Client: The target is a winged helix-turn-helix transcriptional regulator from Luteolibacter: MSGTKTRLRAGLKEQGKALAGARKPLALGHPVRWALIREVAFHGPLPVKELAQRLGVDRPALSSHLPQLLECGIVAVFPDPGGDARRRCIGLSESATCHQNGHGLEVDFGELVVRFGEKGE

The starting minibinder is: NSSSRRRKLLFRVYFSRPVEDEDRDFFEEELSDFGPEIEFDGDRIIITYNPKPSEDEDEIEDLRDSLGLVIMSAALLLGLSVEIEFSEQ

Folding the sequences together gives this model.
Amino acid sequence: MSGTKTRLRAGLKEQGKALAGARKPLALGHPVRWALIREVAFHGPLPVKELAQRLGVDRPALSSHLPQLLECGIVAVFPDPGGDARRRCIGLSESATCHQNGHGLEVDFGELVVRFGEKGE
Amino acid sequence: NSSSRRRKLLFRVYFSRPVEDEDRDFFEEELSDFGPEIEFDGDRIIITYNPKPSEDEDEIEDLRDSLGLVIMSAALLLGLSVEIEFSEQ
């Protein structure tokens, strides 16, 4: 009996080098990916299960977005904050810096800065 | 009896180049907390996790998510393009 099959793909394409500077903006160009980034920016690393629950998206649908976010370096994989060695969470890349100011939460990914308003976004 | 049987998790991982000994060691170390069976075959790795009797369906699903993240992250850290095919048996 065959079970459920899911395919995930990640990696840099050589033909995409000239367009590499656009990978982060393109990764944010989807409602689920945008909402995911906002959640981890405000709340820190979260497991896939909790992200799916918070966003109202099925786990497979959420998981299908993770390769692109990981590949472009917007998010990274973190240990479970509760100390479970067999759990992992998704959070902002360690190279990203967060800055709370009067305009909201700003996340600097290097060549791209994203501003999330307070609770309106 | 058969209701207590756990489906094993199978990940077929395909890389953009053949896996070298250093890559193999890195994957084994990164996955060591989970204790899966790992079989290396040229430009592919087959990773099999056999659930423990104490693990319920929710725990297995969470472990599936975590294993997928670790495999993806490890491959990307090595500079590899990767395609992961997940299935259950």
């Amino acid at each position: 009996m065959s079970g459920t099959k899911t395919r995930l793909r990640a990696g840099l394409k050589e033909q995409g080098k000239a367009l590499a500077g656009a990978r982060k903006p393109l990764a944010l160009g989807h409602p689920v990916r945008w909402a995911l980034i906002r959640e981890v920016a405000f709340h820190g690393p979260l497991p896939v299960k909790e992200l799916a629950q918070r966003l109202g998206v099925d786990r497979p649908a959420l998981s299908s977005h993770l390769p692109q976010l990981l590949e472009c370096g917007i998010v990274a994989v973190f240990p479970d904050p509760g100390g479970d060695a067999r759990r992992r969470c998704i959070g902002l890349s360690e190279s990203a810096t967060c800055h709370q100011n009067g305009h909201g939460l700003e996340v600097d990914f290097g060549e791209l800065v994203v501003r999330f308003g307070e609770k309106g976004e | 009896n058969s209701s207590s049987r756990r489906r094993k998790l199978l990940f077929r991982v395909y890389f953009s180049r053949p896996v070298e000994d250093e890559d193999r060691d890195f994957f084994e170390e990164e996955l060591s907390d989970f204790g899966p069976e790992i079989e290396f075959d040229g430009d592919r790795i087959i990773i099999t996790y056999n659930p423990k009797p104490s693990e319920d369906e929710d725990e297995i699903e969470d472990l599936r998510d975590s294993l997928g993240l670790v495999i993806m992250s490890a491959a990307l850290l090595l500079g590899l393009s990767v395609e992961i095919e997940f299935s259950e048996q």

Consultant: Every structure and binding effect we discuss is a computed prediction, not a measurement.

Client: What happens to target engagement with E to Q at position 61 and L to E at position 69 of the binder?

Consultant: It is predicted to be far weaker, so the starting design remains the reference. E61 only grazes target R59, but L69, in the second helix, nestles against target V48, V77, R88 and I90. The variant has no reliable pose, plausibly because a charge suits that largely greasy patch poorly.

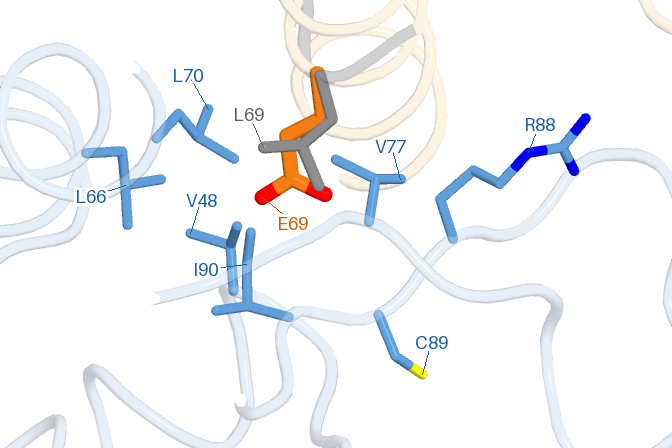
L to E at position 69, overlaid on the earlier pose near target V48, V77, R88 and I90, with the old side chain gray, the new orange and target residues blue. These views use one predicted model apiece and draw its polar contacts as dashes; the description keeps to bonds found in a majority of the models.

Client: Would E to D at position 55 with I to P at position 84 bind any differently?

Consultant: Essentially no, by prediction. D55 keeps the loop's salt bridge to target R86. Proline, lacking an amide hydrogen, loses the fourth strand's backbone hydrogen bond to target L8. The pose shifts and contacts with target A10 go, with surprisingly little effect.

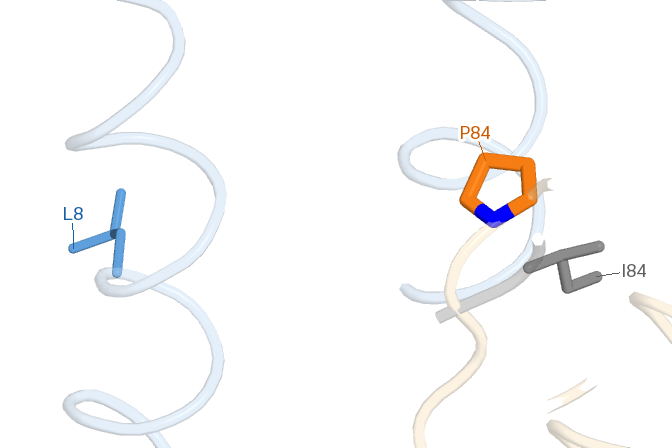
I to P at position 84, beside target L8.

Client: Suppose we have F to Y at position 34 and R to K at position 64. Is that a poorer binder?

Consultant: No, it is modelled as about as good. Y34, in the first helix, adds a hydrogen bond to target R86's backbone but stops packing against target R88, perhaps an even trade. Position 64 loses only a faint contact with target T6.

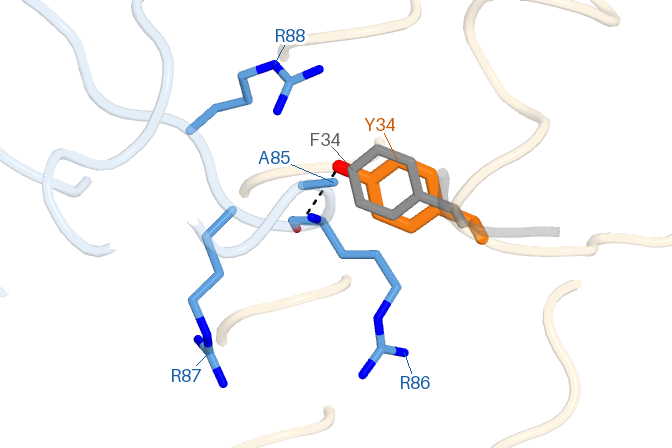
F to Y at position 34, beside target R86 and R88.

Client: After E to Q at position 55 and L to V at position 76, does binding go down?

Consultant: Yes, predicted binding falls. Neutral Q55 gives up the salt bridge to target R86, while the shorter V76 still meets target L70 and E71 but no longer reaches A10. Either loss could contribute.

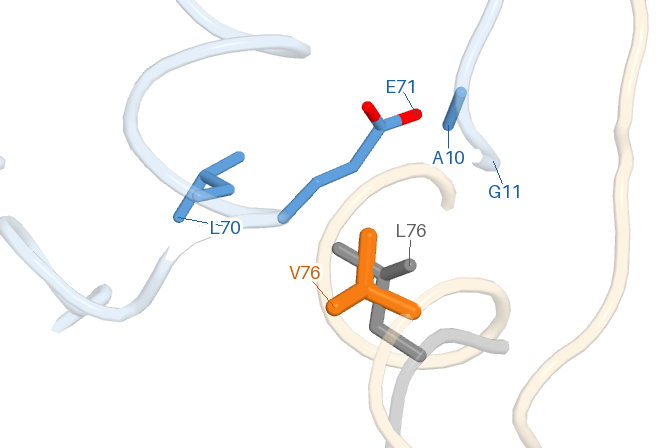
L to V at position 76, near target A10, L70 and E71.

Client: What do you predict for Y to F at position 49 and E to L at position 83?

Consultant: Probably no change in engagement. Removing the hydroxyl at 49 ends a hydrogen bond to target R86, which appears dispensable. Position 83 only skims the target before and after, and binder D58 gains a salt bridge to target K49.

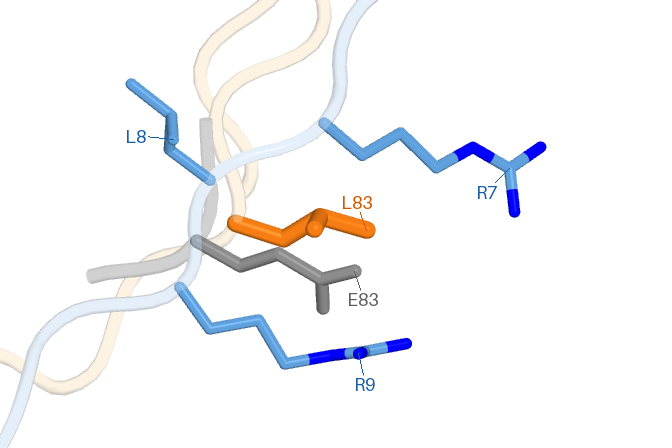
E to L at position 83, beside target R7, L8 and R9.

Client: Would K to R at position 52 and I to V at position 84 make a difference?

Consultant: Essentially none is expected. R52 adds packing against target R86 but still puts like charges together. V84 keeps the backbone hydrogen bond to target L8.

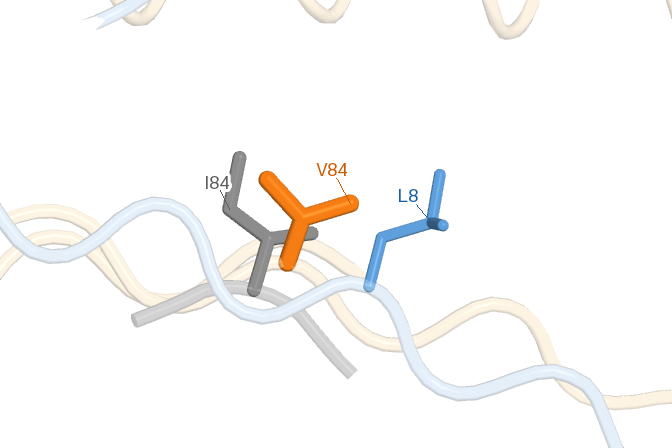
I to V at position 84, beside target L8.

Client: Suppose we have D to E at position 23, G to E at position 35 and S to G at position 81. Is binding poorer?

Consultant: No, it is predicted to be better, and this becomes the reference. Positions 23 and 35 make no lasting target contact, and loop position 81 merely brushes target A10 and G11, now also L12. The contacts don't explain the gain.

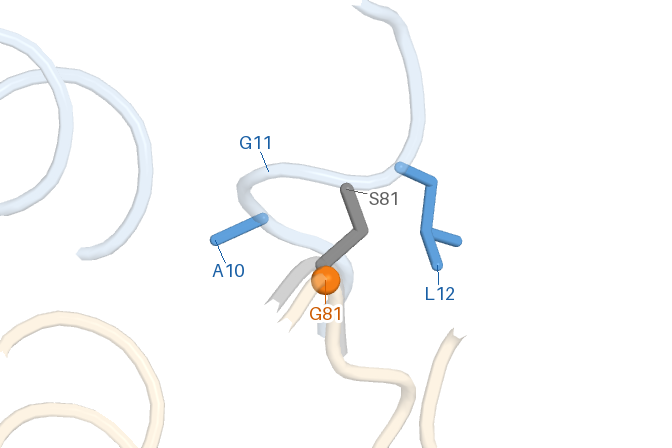
S to G at position 81, near target A10, G11 and L12.

Client: Does binding drop after K to L at position 52 and S to N at position 66?

Consultant: Yes, in the model it drops. L52 removes a like charge near target R86, and N66 hydrogen-bonds to that residue's backbone as well as R88's. However, binder D62 and L69 lose packing against target R87 and R88, respectively. Asparagine may fit awkwardly, though its effect isn't isolated.

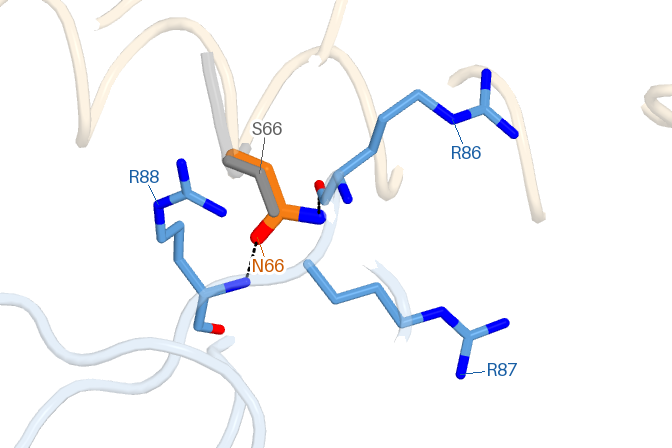
S to N at position 66, beside target R86, R87 and R88.

Client: What follows from F to Y at position 34, S to D at position 66 and V to F at position 82?

Consultant: Engagement is probably unchanged. Y34 again bonds to target R86's backbone, and D66 adds a salt bridge to target R87, but F82 loses valine's packing and backbone hydrogen bond with target A10. These may cancel.

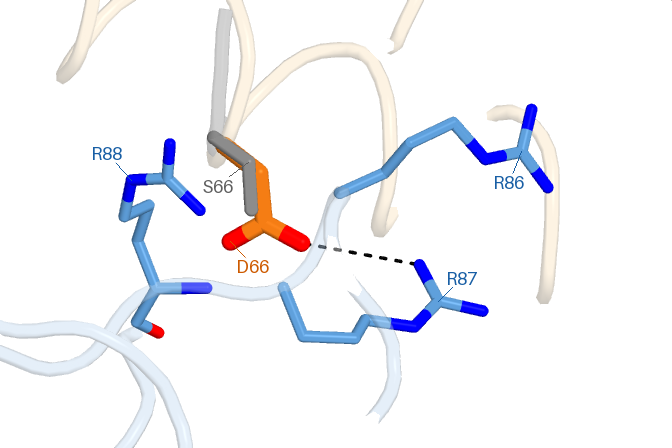
S to D at position 66, beside target R86, R87 and R88.

Client: Would F to Y at position 34, D to E at position 58 and E to K at position 83 alter binding?

Consultant: Not appreciably, by prediction. Y34 makes its backbone bond, and the longer E58 forms a salt bridge to target K49. Reversing the charge at 83 forfeits the reference's salt bridges to target R7 and R9, and the pose shifts.

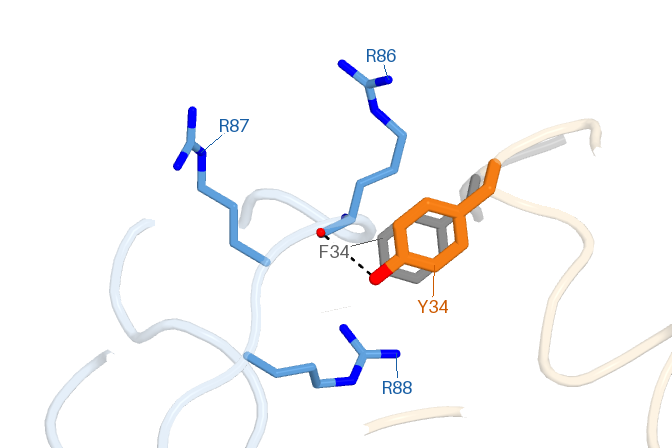
F to Y at position 34, beside target R86, R87 and R88.

Client: Suppose we have M to W at position 72, I to W at position 84 and E to Y at position 88. Is the binder poorer?

Consultant: Yes, it is predicted to be poorer. W72 adds target R9 and E71 to methionine's contacts with L8, A10, P67 and L70. W84 trades its backbone bond to target L8 for packing, and Y88 loses a faint contact with target T4. Binder V82 and E83 also lose contacts, so the bulky rings may disturb the strand pairing.

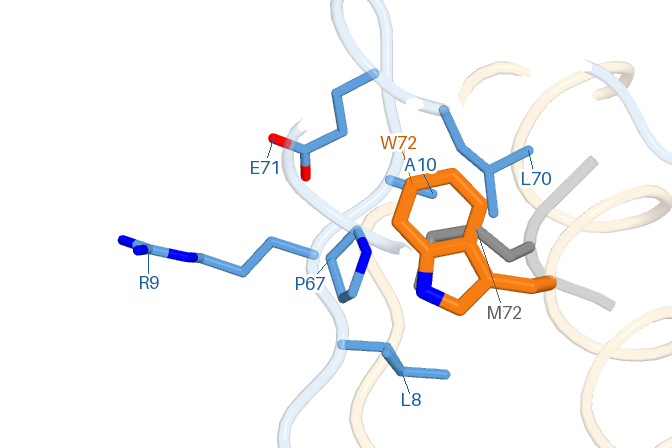
M to W at position 72, among target L8, A10, P67 and L70.

Client: Does binding fall after E to Q at position 55, V to Y at position 82 and S to W at position 87?

Consultant: No, computed binding stays level. Y82 keeps the backbone bond to target A10 and adds packing against R9, while W87 reaches target M1. Q55 again loses its salt bridge to target R86, which therefore seems inessential.

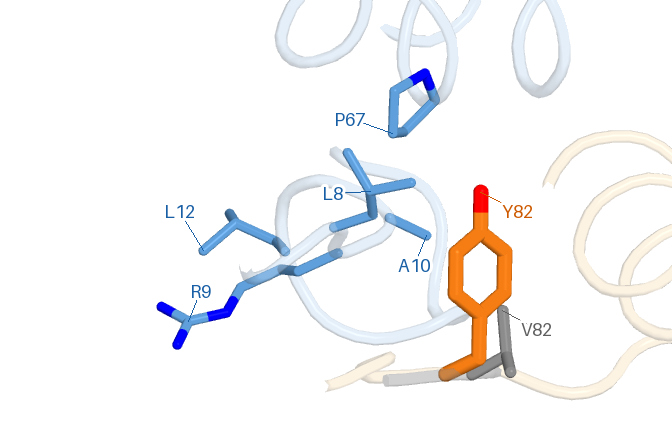
V to Y at position 82, beside target R9 and A10.

Client: What is the consequence of F to L at position 34, D to Q at position 65 and S to D at position 73?

Consultant: Predicted engagement is far weaker. L34 still meets target R86. Q65 swaps the salt bridge to target R59 for a hydrogen bond to S63, and D73 puts a charge against hydrophobic target V77. Both are plausible causes.

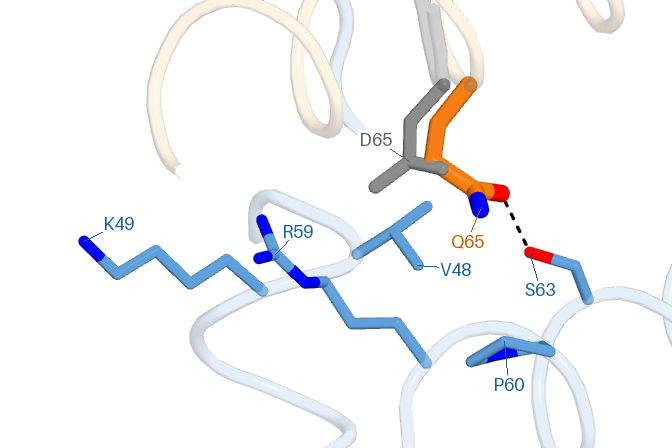
D to Q at position 65, near target V48, R59 and S63.

Client: Would E to D at position 30, E to D at position 61 and V to A at position 70 bind differently?

Consultant: Essentially no, in the model. Position 30 stays marginal, the shorter D61 loses the reference's salt bridge to target R59, and A70 retains little contact with target R88. These contacts look secondary.

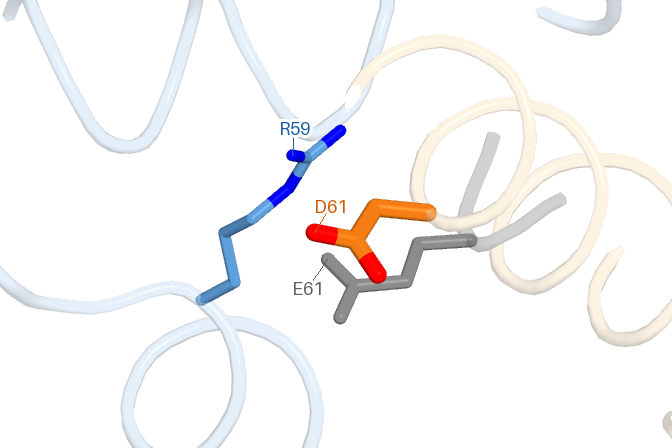
E to D at position 61, beside target R59.

Client: Suppose we have D to Q at position 62, L to M at position 63 and G to I at position 81. Is binding poorer?

Consultant: Yes, it is expected to be poorer. Q62 hydrogen-bonds to target R87 but loses the salt bridge to R59. M63 adds packing against target R87, and I81 against target G11. Lost charge pairing may outweigh those additions, and binder E83 also loses its bridge to target R9.

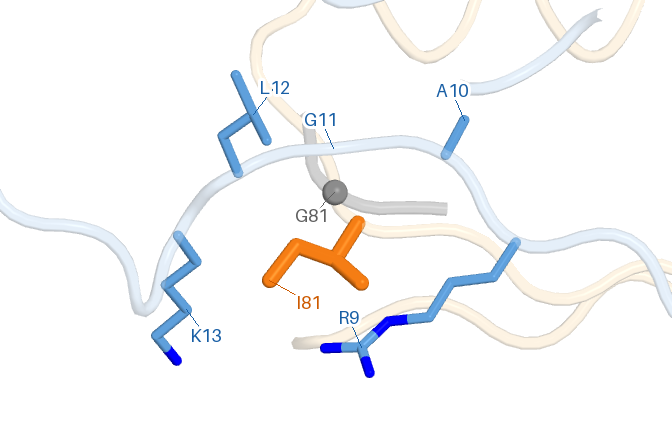
G to I at position 81, near target A10, G11 and L12.

Client: Does binding go down after D to E at position 65 and V to F at position 82?

Consultant: No, predicted binding rises, making this the reference. E65 keeps its contact with target V48 and salt bridge to R59, and its longer chain now also packs against R59. F82 lies across target L8, R9 and A10, this time keeping the backbone bond. Either or both may help.

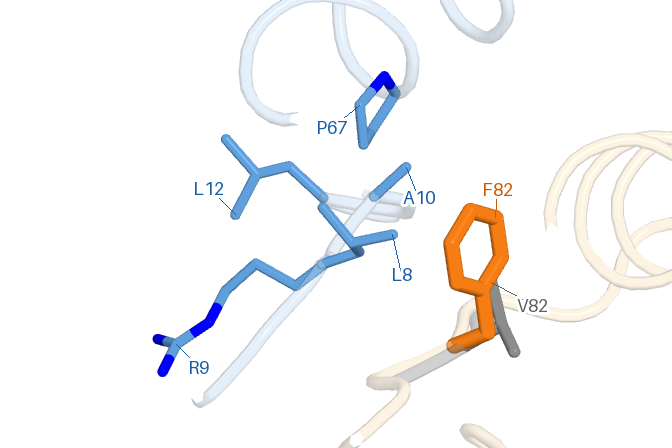
V to F at position 82, beside target L8, R9 and A10.

Client: What do you predict for R to N at position 7 and E to I at position 28?

Consultant: Probably no change in engagement, so the reference stands. Neither binder position makes lasting target contact, before or after.

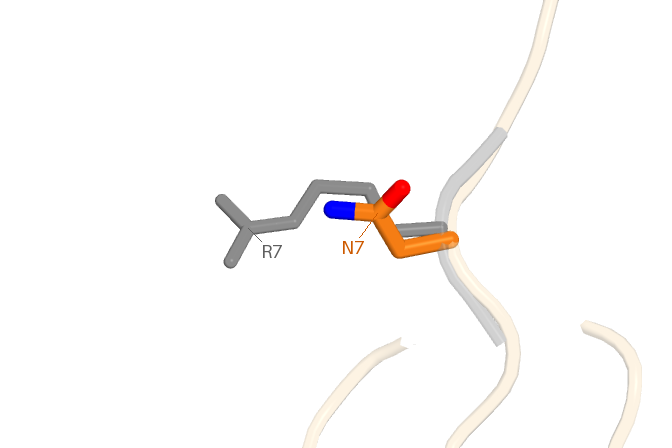
R to N at position 7, with no target residue close enough to draw.

Client: Which design is best overall, and what does this target want?

Consultant: The best predicted binder, with a confidently modelled interface, carries E23, E35, G81, E65 and F82: NSSSRRRKLLFRVYFSRPVEDEERDFFEEELSDFEPEIEFDGDRIIITYNPKPSEDEDEIEDLRESLGLVIMSAALLLGLGFEIEFSEQ

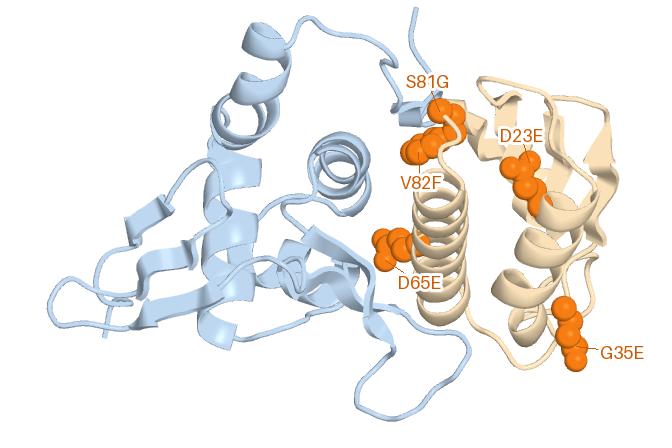
The final complex, with the target pale blue, the binder pale orange and side chains differing from the start as orange spheres.

Consultant: The predictions favor a second helix with acids at 62 and 65 facing target R59 and R87, and serine or aspartate at 66 against target R87 and R88. They favor leucine at 69 and a small neutral residue at 73 near target V77, with methionine at 72 and leucine at 76 against target L70. The fourth strand pairs with target L8 and A10 and accommodates an aromatic at 82.

Because replacements come in groups, the warnings are inferences: avoid charges at 69 and 73, neutralizing 62 or 65, and tryptophans at 72 and 84 together. Extra contacts alone don't ensure better predicted binding.